Researcher: The target is a PaaI family thioesterase from Pseudonocardia.

Target sequence: MSARNDDVTGHTREAASTHEVGANSADSDPDAAPPPVGFRPVARRSGFLDLIGPLHVDETDPRAPVYGLRVGEQHTNSRGGVHGGVLSTLTDVALGYGTLAAHGATLALVTASLTIDFTGTANVGDWLEARTTLKRIGSRLAFASCEITSNGRTVASSSGVFSVPPAGQPEH

Starting minibinder: SDDESVEQPIELRLDERRELVLYMRGKRVRIYLVDLDTGERELLADRQFASEDEMEDFVLRVIEAEQ

Modeller: All structures and binding changes here are computed predictions, not measurements.

Researcher: The binder's strand residues Leu12 and Leu22 rest on the target's Val161 and Phe143, respectively. Would Leu12Asn/Leu22Ile make the complex more or less stable?

Modeller: Far less stable, the prediction says, with no reliable placement of the binder. Polar asparagine may suit the greasy valine poorly, but either mutation could be responsible. The start remains the reference.

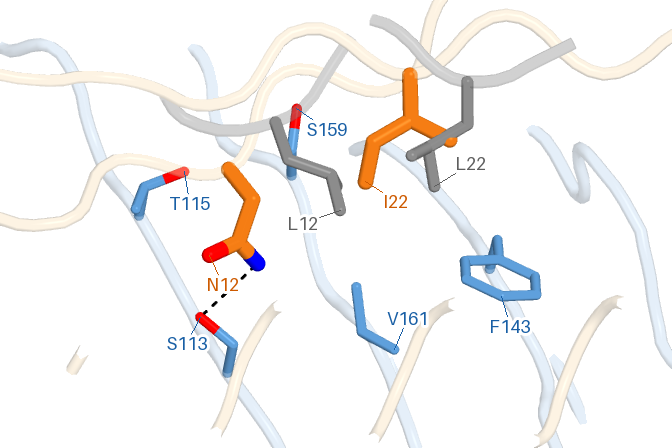
Leu12Asn/Leu22Ile near the target's Phe143 and Val161, with old side chains gray, new ones orange and target residues blue. Throughout, dashed lines are the polar contacts of just the one model drawn; the text counts only contacts that most of the models share.

Researcher: Glu52, on the binder's helix, forms a salt bridge with the target's Arg136. Where does Glu52Asp stand?

Modeller: Behind the reference in predicted binding. Asp52 only grazes the target's Ser139, and the binder's Glu56 also loses its bridge to Arg136. Aspartate keeps the charge but probably lacks the reach.

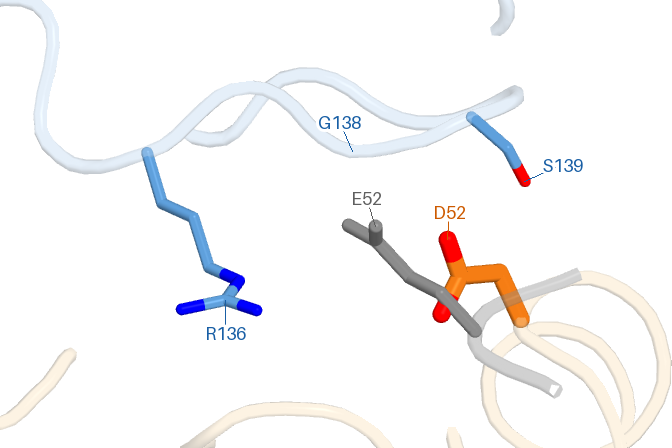
Glu52Asp beside the target's Arg136, Gly138 and Ser139.

Researcher: Glu64, further along the helix, has no lasting target contact. How would binding shift with Glu64Leu?

Modeller: It would probably strengthen, so this becomes the reference. Leu64 brushes the target's Ala112, and the binder's Leu12 gains contact with the target's Phe143. An uncharged side chain may suit this nonpolar edge better.

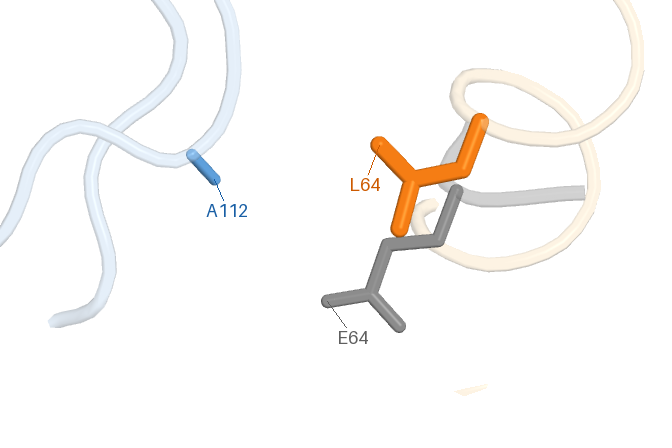
Glu64Leu beside the target's Ala112.

Researcher: The binder's Arg13, on the first strand, makes a backbone hydrogen bond to the target's Thr115 and a salt bridge to Asp117. Its helical Glu56 bridges to the target's Arg136 and hydrogen-bonds to the backbone of Ser139, Arg140 and Leu141. Is Arg13Asn/Glu56Met harmful or helpful?

Modeller: Very harmful in the prediction, which finds no dependable complex. Both charges disappear together, so their effects can't be separated.

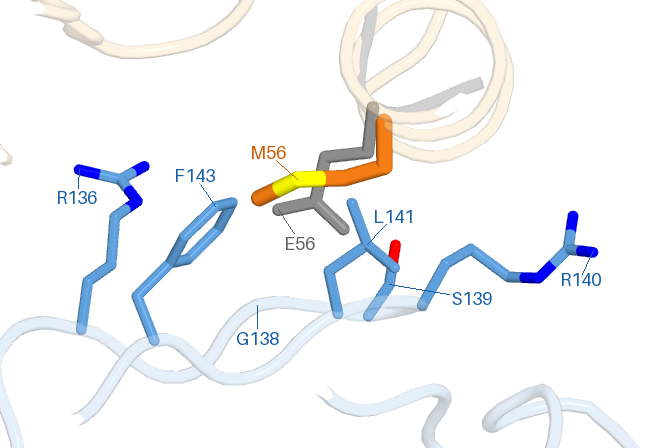
Glu56Met beside the target's Arg136 and Gly138 to Leu141.

Researcher: Does Glu56Leu alone, at that same target loop, hold the target more firmly?

Modeller: No, far less firmly as modelled, and the binding pose is uncertain. Leucine can neither pair with arginine nor accept hydrogen bonds from the loop's backbone, which suggests the carboxylate is an anchor.

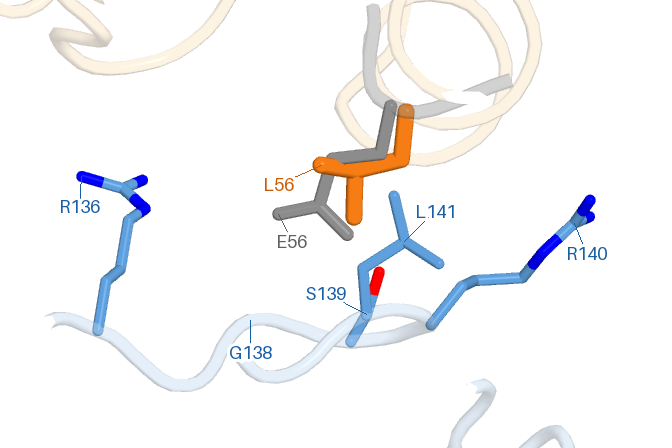
Glu56Leu beside the target's Arg136 and Gly138 to Leu141.

Researcher: The binder's Leu12 now touches the target's Phe143 and Val161, while its loop residue Leu36 has no regular partner. What's Leu12Phe/Leu36Arg likely to do to binding?

Modeller: Likely enhance it, and both carry forward. Phe12 lies across the target's Ser113, Ser159, Gly160 and Val161, where small side chains plausibly leave room for a flat ring. Arg36 forms a salt bridge with the target's Asp117, and Arg13 adds a backbone hydrogen bond to the target's Ser159. Either mutation could supply the gain.

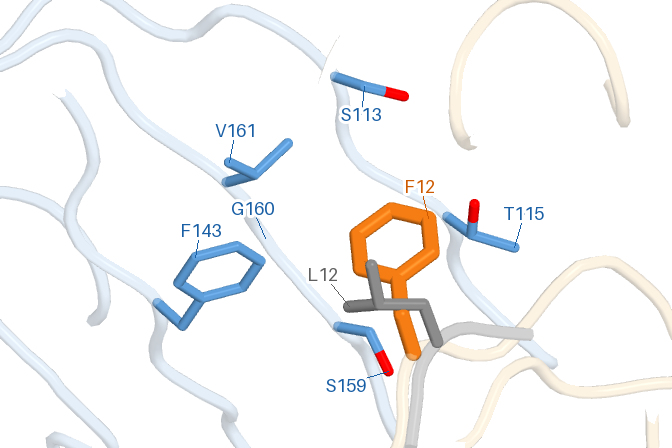
Leu12Phe near the target's Ser113, Ser159, Gly160 and Val161.

Researcher: Next to the binder's Arg13, Leu14 grazes the target's Thr115; a helical turn beyond Glu56, Leu60 meets the target's Ala112 and Leu141. Would Arg13Lys/Leu14Tyr/Glu56Trp/Leu60Met make the complex more or less stable?

Modeller: Much less stable by prediction, with no trustworthy pose. Losing the Glu56 carboxylate could be enough, so this says little about the other mutations.

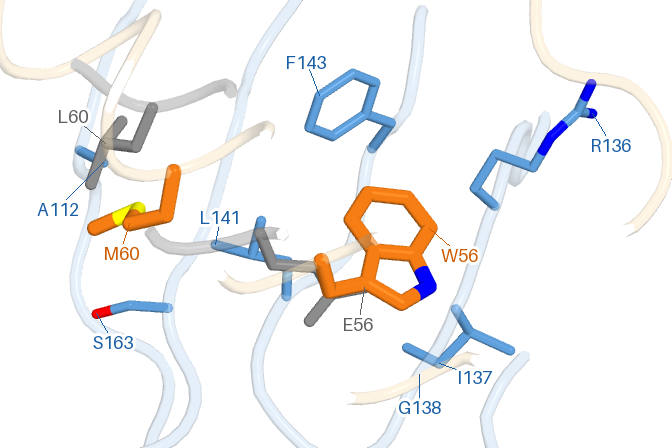
Glu56Trp/Leu60Met near the target's Ala112, Arg136 and Leu141.

Researcher: The binder's helical Val59 and Ile63 both lean on the target's Phe143. Where does Val59Thr/Ile63Leu stand?

Modeller: Behind the reference in computed binding. Thr59 only skims Phe143, and Leu63 contacts the target's Val161 instead. Together they seem to leave the aromatic ring less well covered.

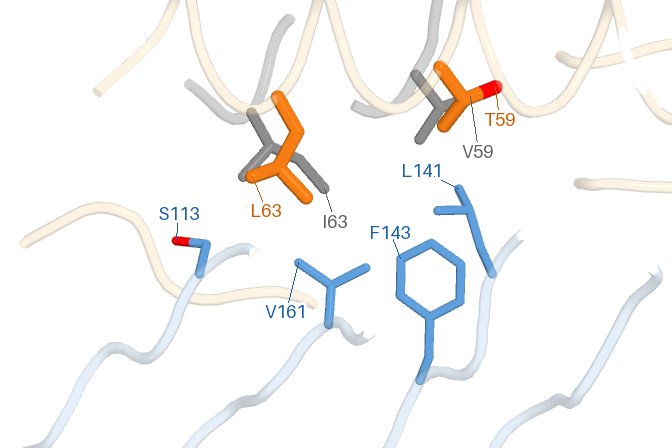
Val59Thr/Ile63Leu near the target's Phe143 and Val161.

Researcher: The binder's Leu22 and Ile63 touch the target's Phe143, Leu14 lightly meets Thr115, and helical Asp57 pairs with Arg140. How would binding shift with Leu14Lys/Leu22Tyr/Asp57Met/Ile63Glu?

Modeller: It would likely weaken sharply, and no convincing complex emerges. A charge beside Phe143 and a missing salt bridge are both plausible causes.

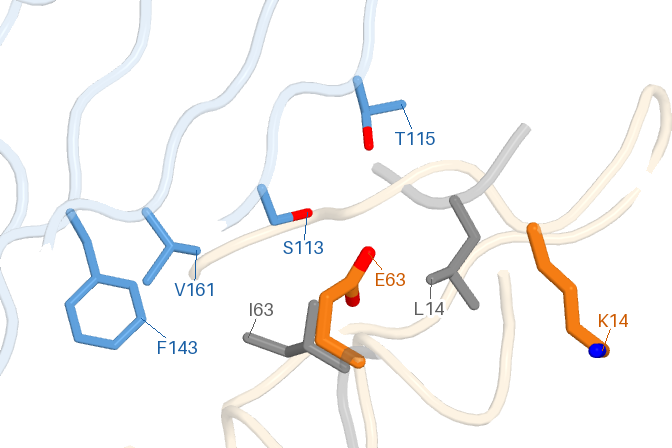
Ile63Glu/Leu14Lys near the target's Thr115, Phe143 and Val161.

Researcher: The binder's Glu11 skims the target's Ser159, and Leu64 skims Ala112 and Ser113. Is Glu11Ser/Phe12His/Ile63Thr/Leu64His, which also changes the contacts with the target's Val161 and Phe143, harmful or helpful?

Modeller: Predicted to be very harmful, leaving the binder's placement unresolved. Three hydrophobic side chains become more polar, probably a poor match for this surface.

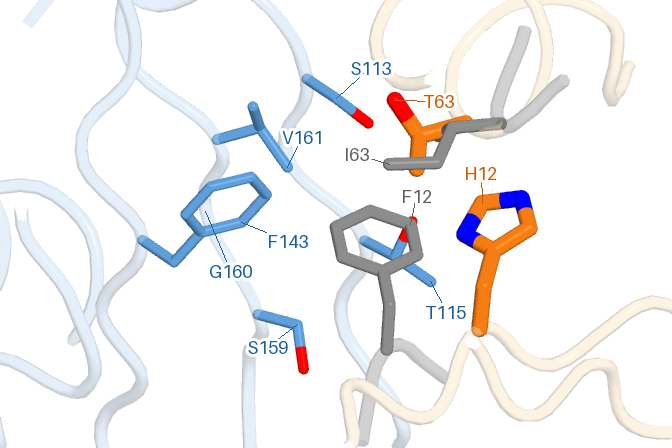
Phe12His/Ile63Thr near the target's Phe143, Gly160 and Val161.

Researcher: On the binder's first strand, Ile10 contacts the target's Lys135, Arg136 and Phe143; terminal Gln67 hydrogen-bonds to the target's Ser113 and Thr115. Does Ile10Trp/Arg36Asn/Glu56Val/Gln67Thr bind more firmly?

Modeller: No, far less firmly in the prediction, without a credible pose. It removes the charges that paired with the target's Asp117 and Arg136, which may explain the result regardless of the tryptophan.

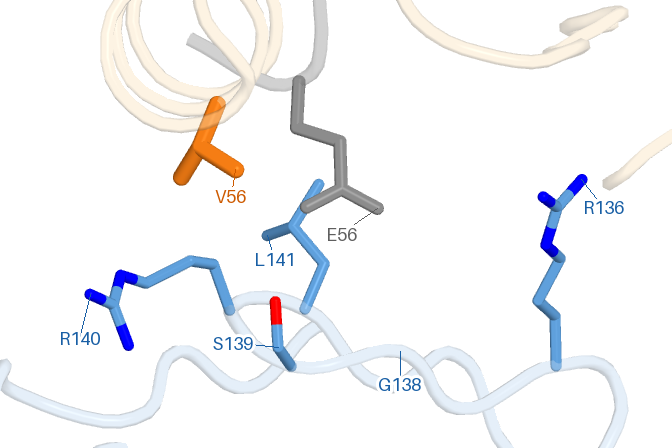
Glu56Val beside the target's Arg136 and Gly138 to Leu141.

Researcher: What's Asp57Ser/Ile63Lys likely to do, at the binder's contacts with the target's Arg140 and Phe143?

Modeller: Likely diminish binding greatly. Lys63 hydrogen-bonds to the target's Ser113 and Thr115 but no longer covers Phe143, and Ser57 has no salt bridge. The binder's Phe12 also loses the target's Ser113 and Ser159, and Ile10 loses Arg136. The new hydrogen bonds apparently can't repay those losses.

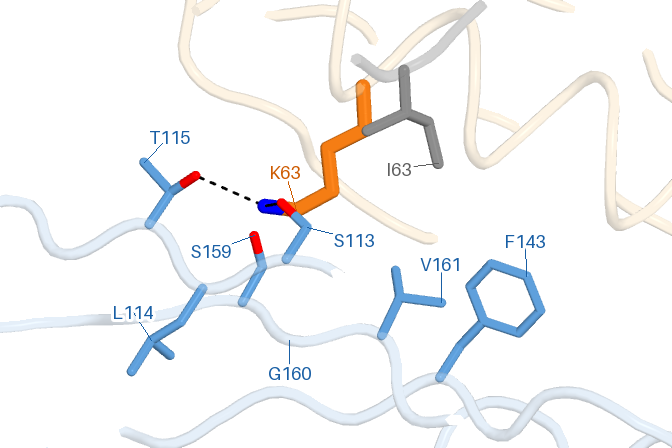
Ile63Lys near the target's Ser113, Thr115, Phe143 and Val161.

Researcher: The binder's loop residue Glu16 has no consistent partner, while helical Asp53 hydrogen-bonds to the target's Ser139 and touches Arg140. Would Glu16Asp/Asp53Glu/Glu56Arg/Gln67Tyr make the complex more or less stable?

Modeller: Far less stable as computed, with no reliable arrangement. Arg56 would bring positive charge near the target's Arg136 and Arg140, a likely cause, though not an isolated one.

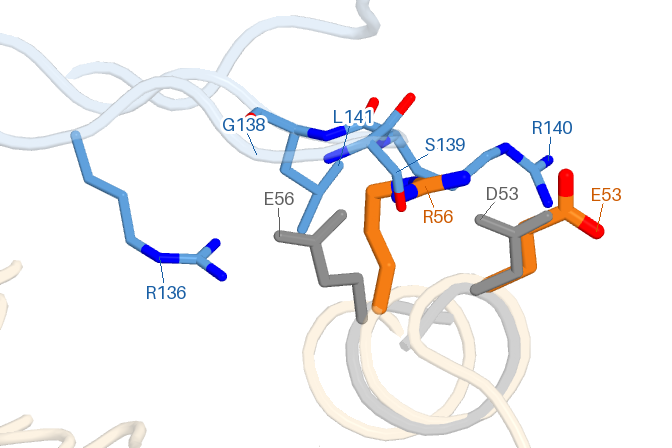
Glu56Arg/Asp53Glu laid onto the earlier design's pose, near the target's Arg136, Ser139 and Arg140.

Researcher: The binder's Glu52, Glu56 and Asp57 pair with those target arginines, and Glu11 lies at the fringe. Where does Glu11His/Glu52Asn/Glu56Gln/Asp57Tyr stand?

Modeller: Far behind the reference in predicted binding, and the pose is undetermined. Amides can still hydrogen-bond, but removing this much negative charge probably leaves the arginines without partners.

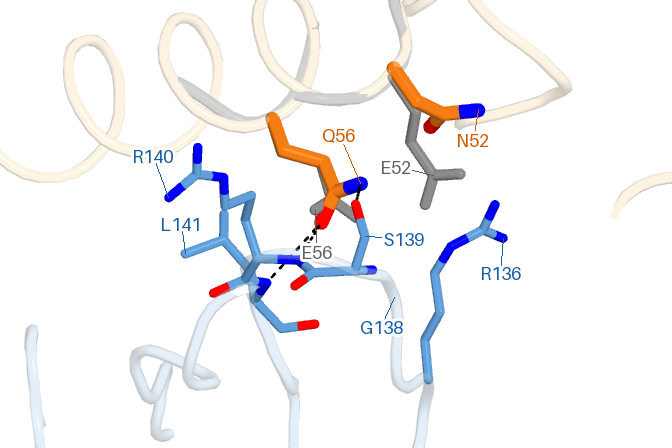
Glu56Gln/Glu52Asn near the target's Arg136, Ser139 and Arg140.

Researcher: How would binding shift with Glu16Arg/Leu64Phe, changing the binder's free loop position and its light contact with the target's Ala112 and Ser113?

Modeller: It would probably not shift, so the reference stays. Arg16 finds no partner. Phe64 sits more fully against Ala112, and the binder's Leu60 reaches the target's Val161, but the extra contact brings no evident gain.

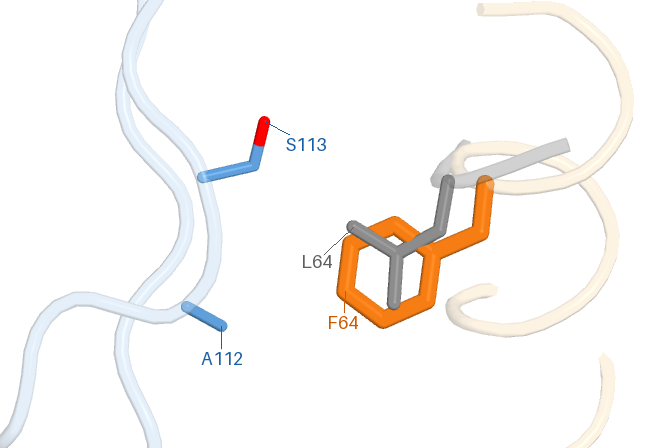
Leu64Phe beside the target's Ala112 and Ser113.

Researcher: Like Ile10, Met24 on the binder's second strand lies against the target's Arg136 and Phe143. Asp15 and Glu16 make no lasting contacts. Is Ile10Val/Asp15Asn/Glu16Lys/Met24Phe harmful or helpful?

Modeller: Helpful in the prediction, and all four are kept. Val10 and Phe24 retain both partners, Asn15 grazes the target's Thr115, and Lys16 stays free. The binder's Arg13 gains a hydrogen bond to the target's Ser157 backbone, while Leu22 loses Phe143. A ring may fit well beside the smaller valine, but the contacts don't single out a cause.

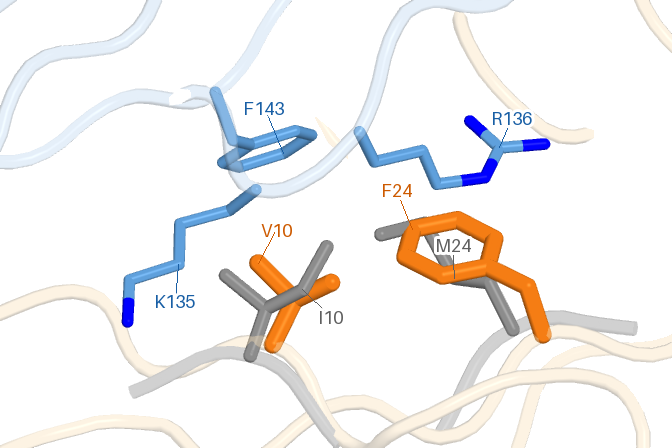
Ile10Val/Met24Phe near the target's Lys135, Arg136 and Phe143.

Researcher: Which design is best overall?

Modeller: That one, with a confidently modelled interface and far better predicted binding than the start. It carries Ile10Val/Leu12Phe/Asp15Asn/Glu16Lys/Met24Phe/Leu36Arg/Glu64Leu.

Final sequence: SDDESVEQPVEFRLNKRRELVLYFRGKRVRIYLVDRDTGERELLADRQFASEDEMEDFVLRVILAEQ

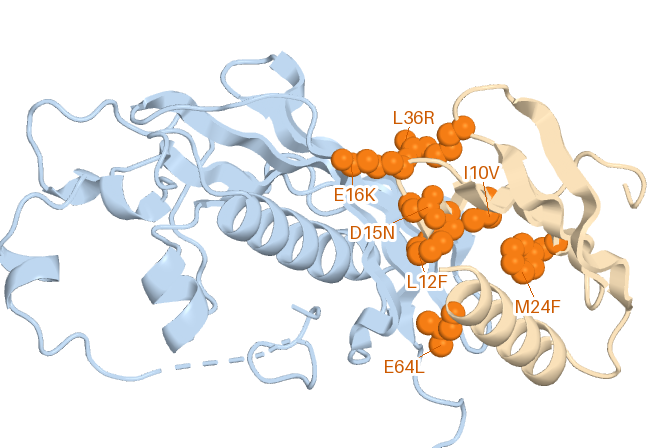
The final complex, with the target pale blue, the binder pale orange and side chains that differ from the start as orange spheres.

Researcher: What does this target want from a binder?

Modeller: The predictions favor an acidic helix face against the target's Arg136 to Leu141: glutamate at binder positions 52 and 56, supported by Asp53 and Asp57. They favor a binder strand hydrogen-bonded to the target's Thr115 and Ser159, with Arg13 and Arg36 pairing with the target's Asp117.

The target's Leu141, Phe143 and Val161 suit hydrophobic side chains at binder positions 10, 24, 59, 60 and 63, with Phe12 over the target's Gly160 and leucine at binder position 64.

They argue against replacing Glu56, shortening Glu52, or making positions 12 and 63 polar, although that last warning rests only on combined mutations.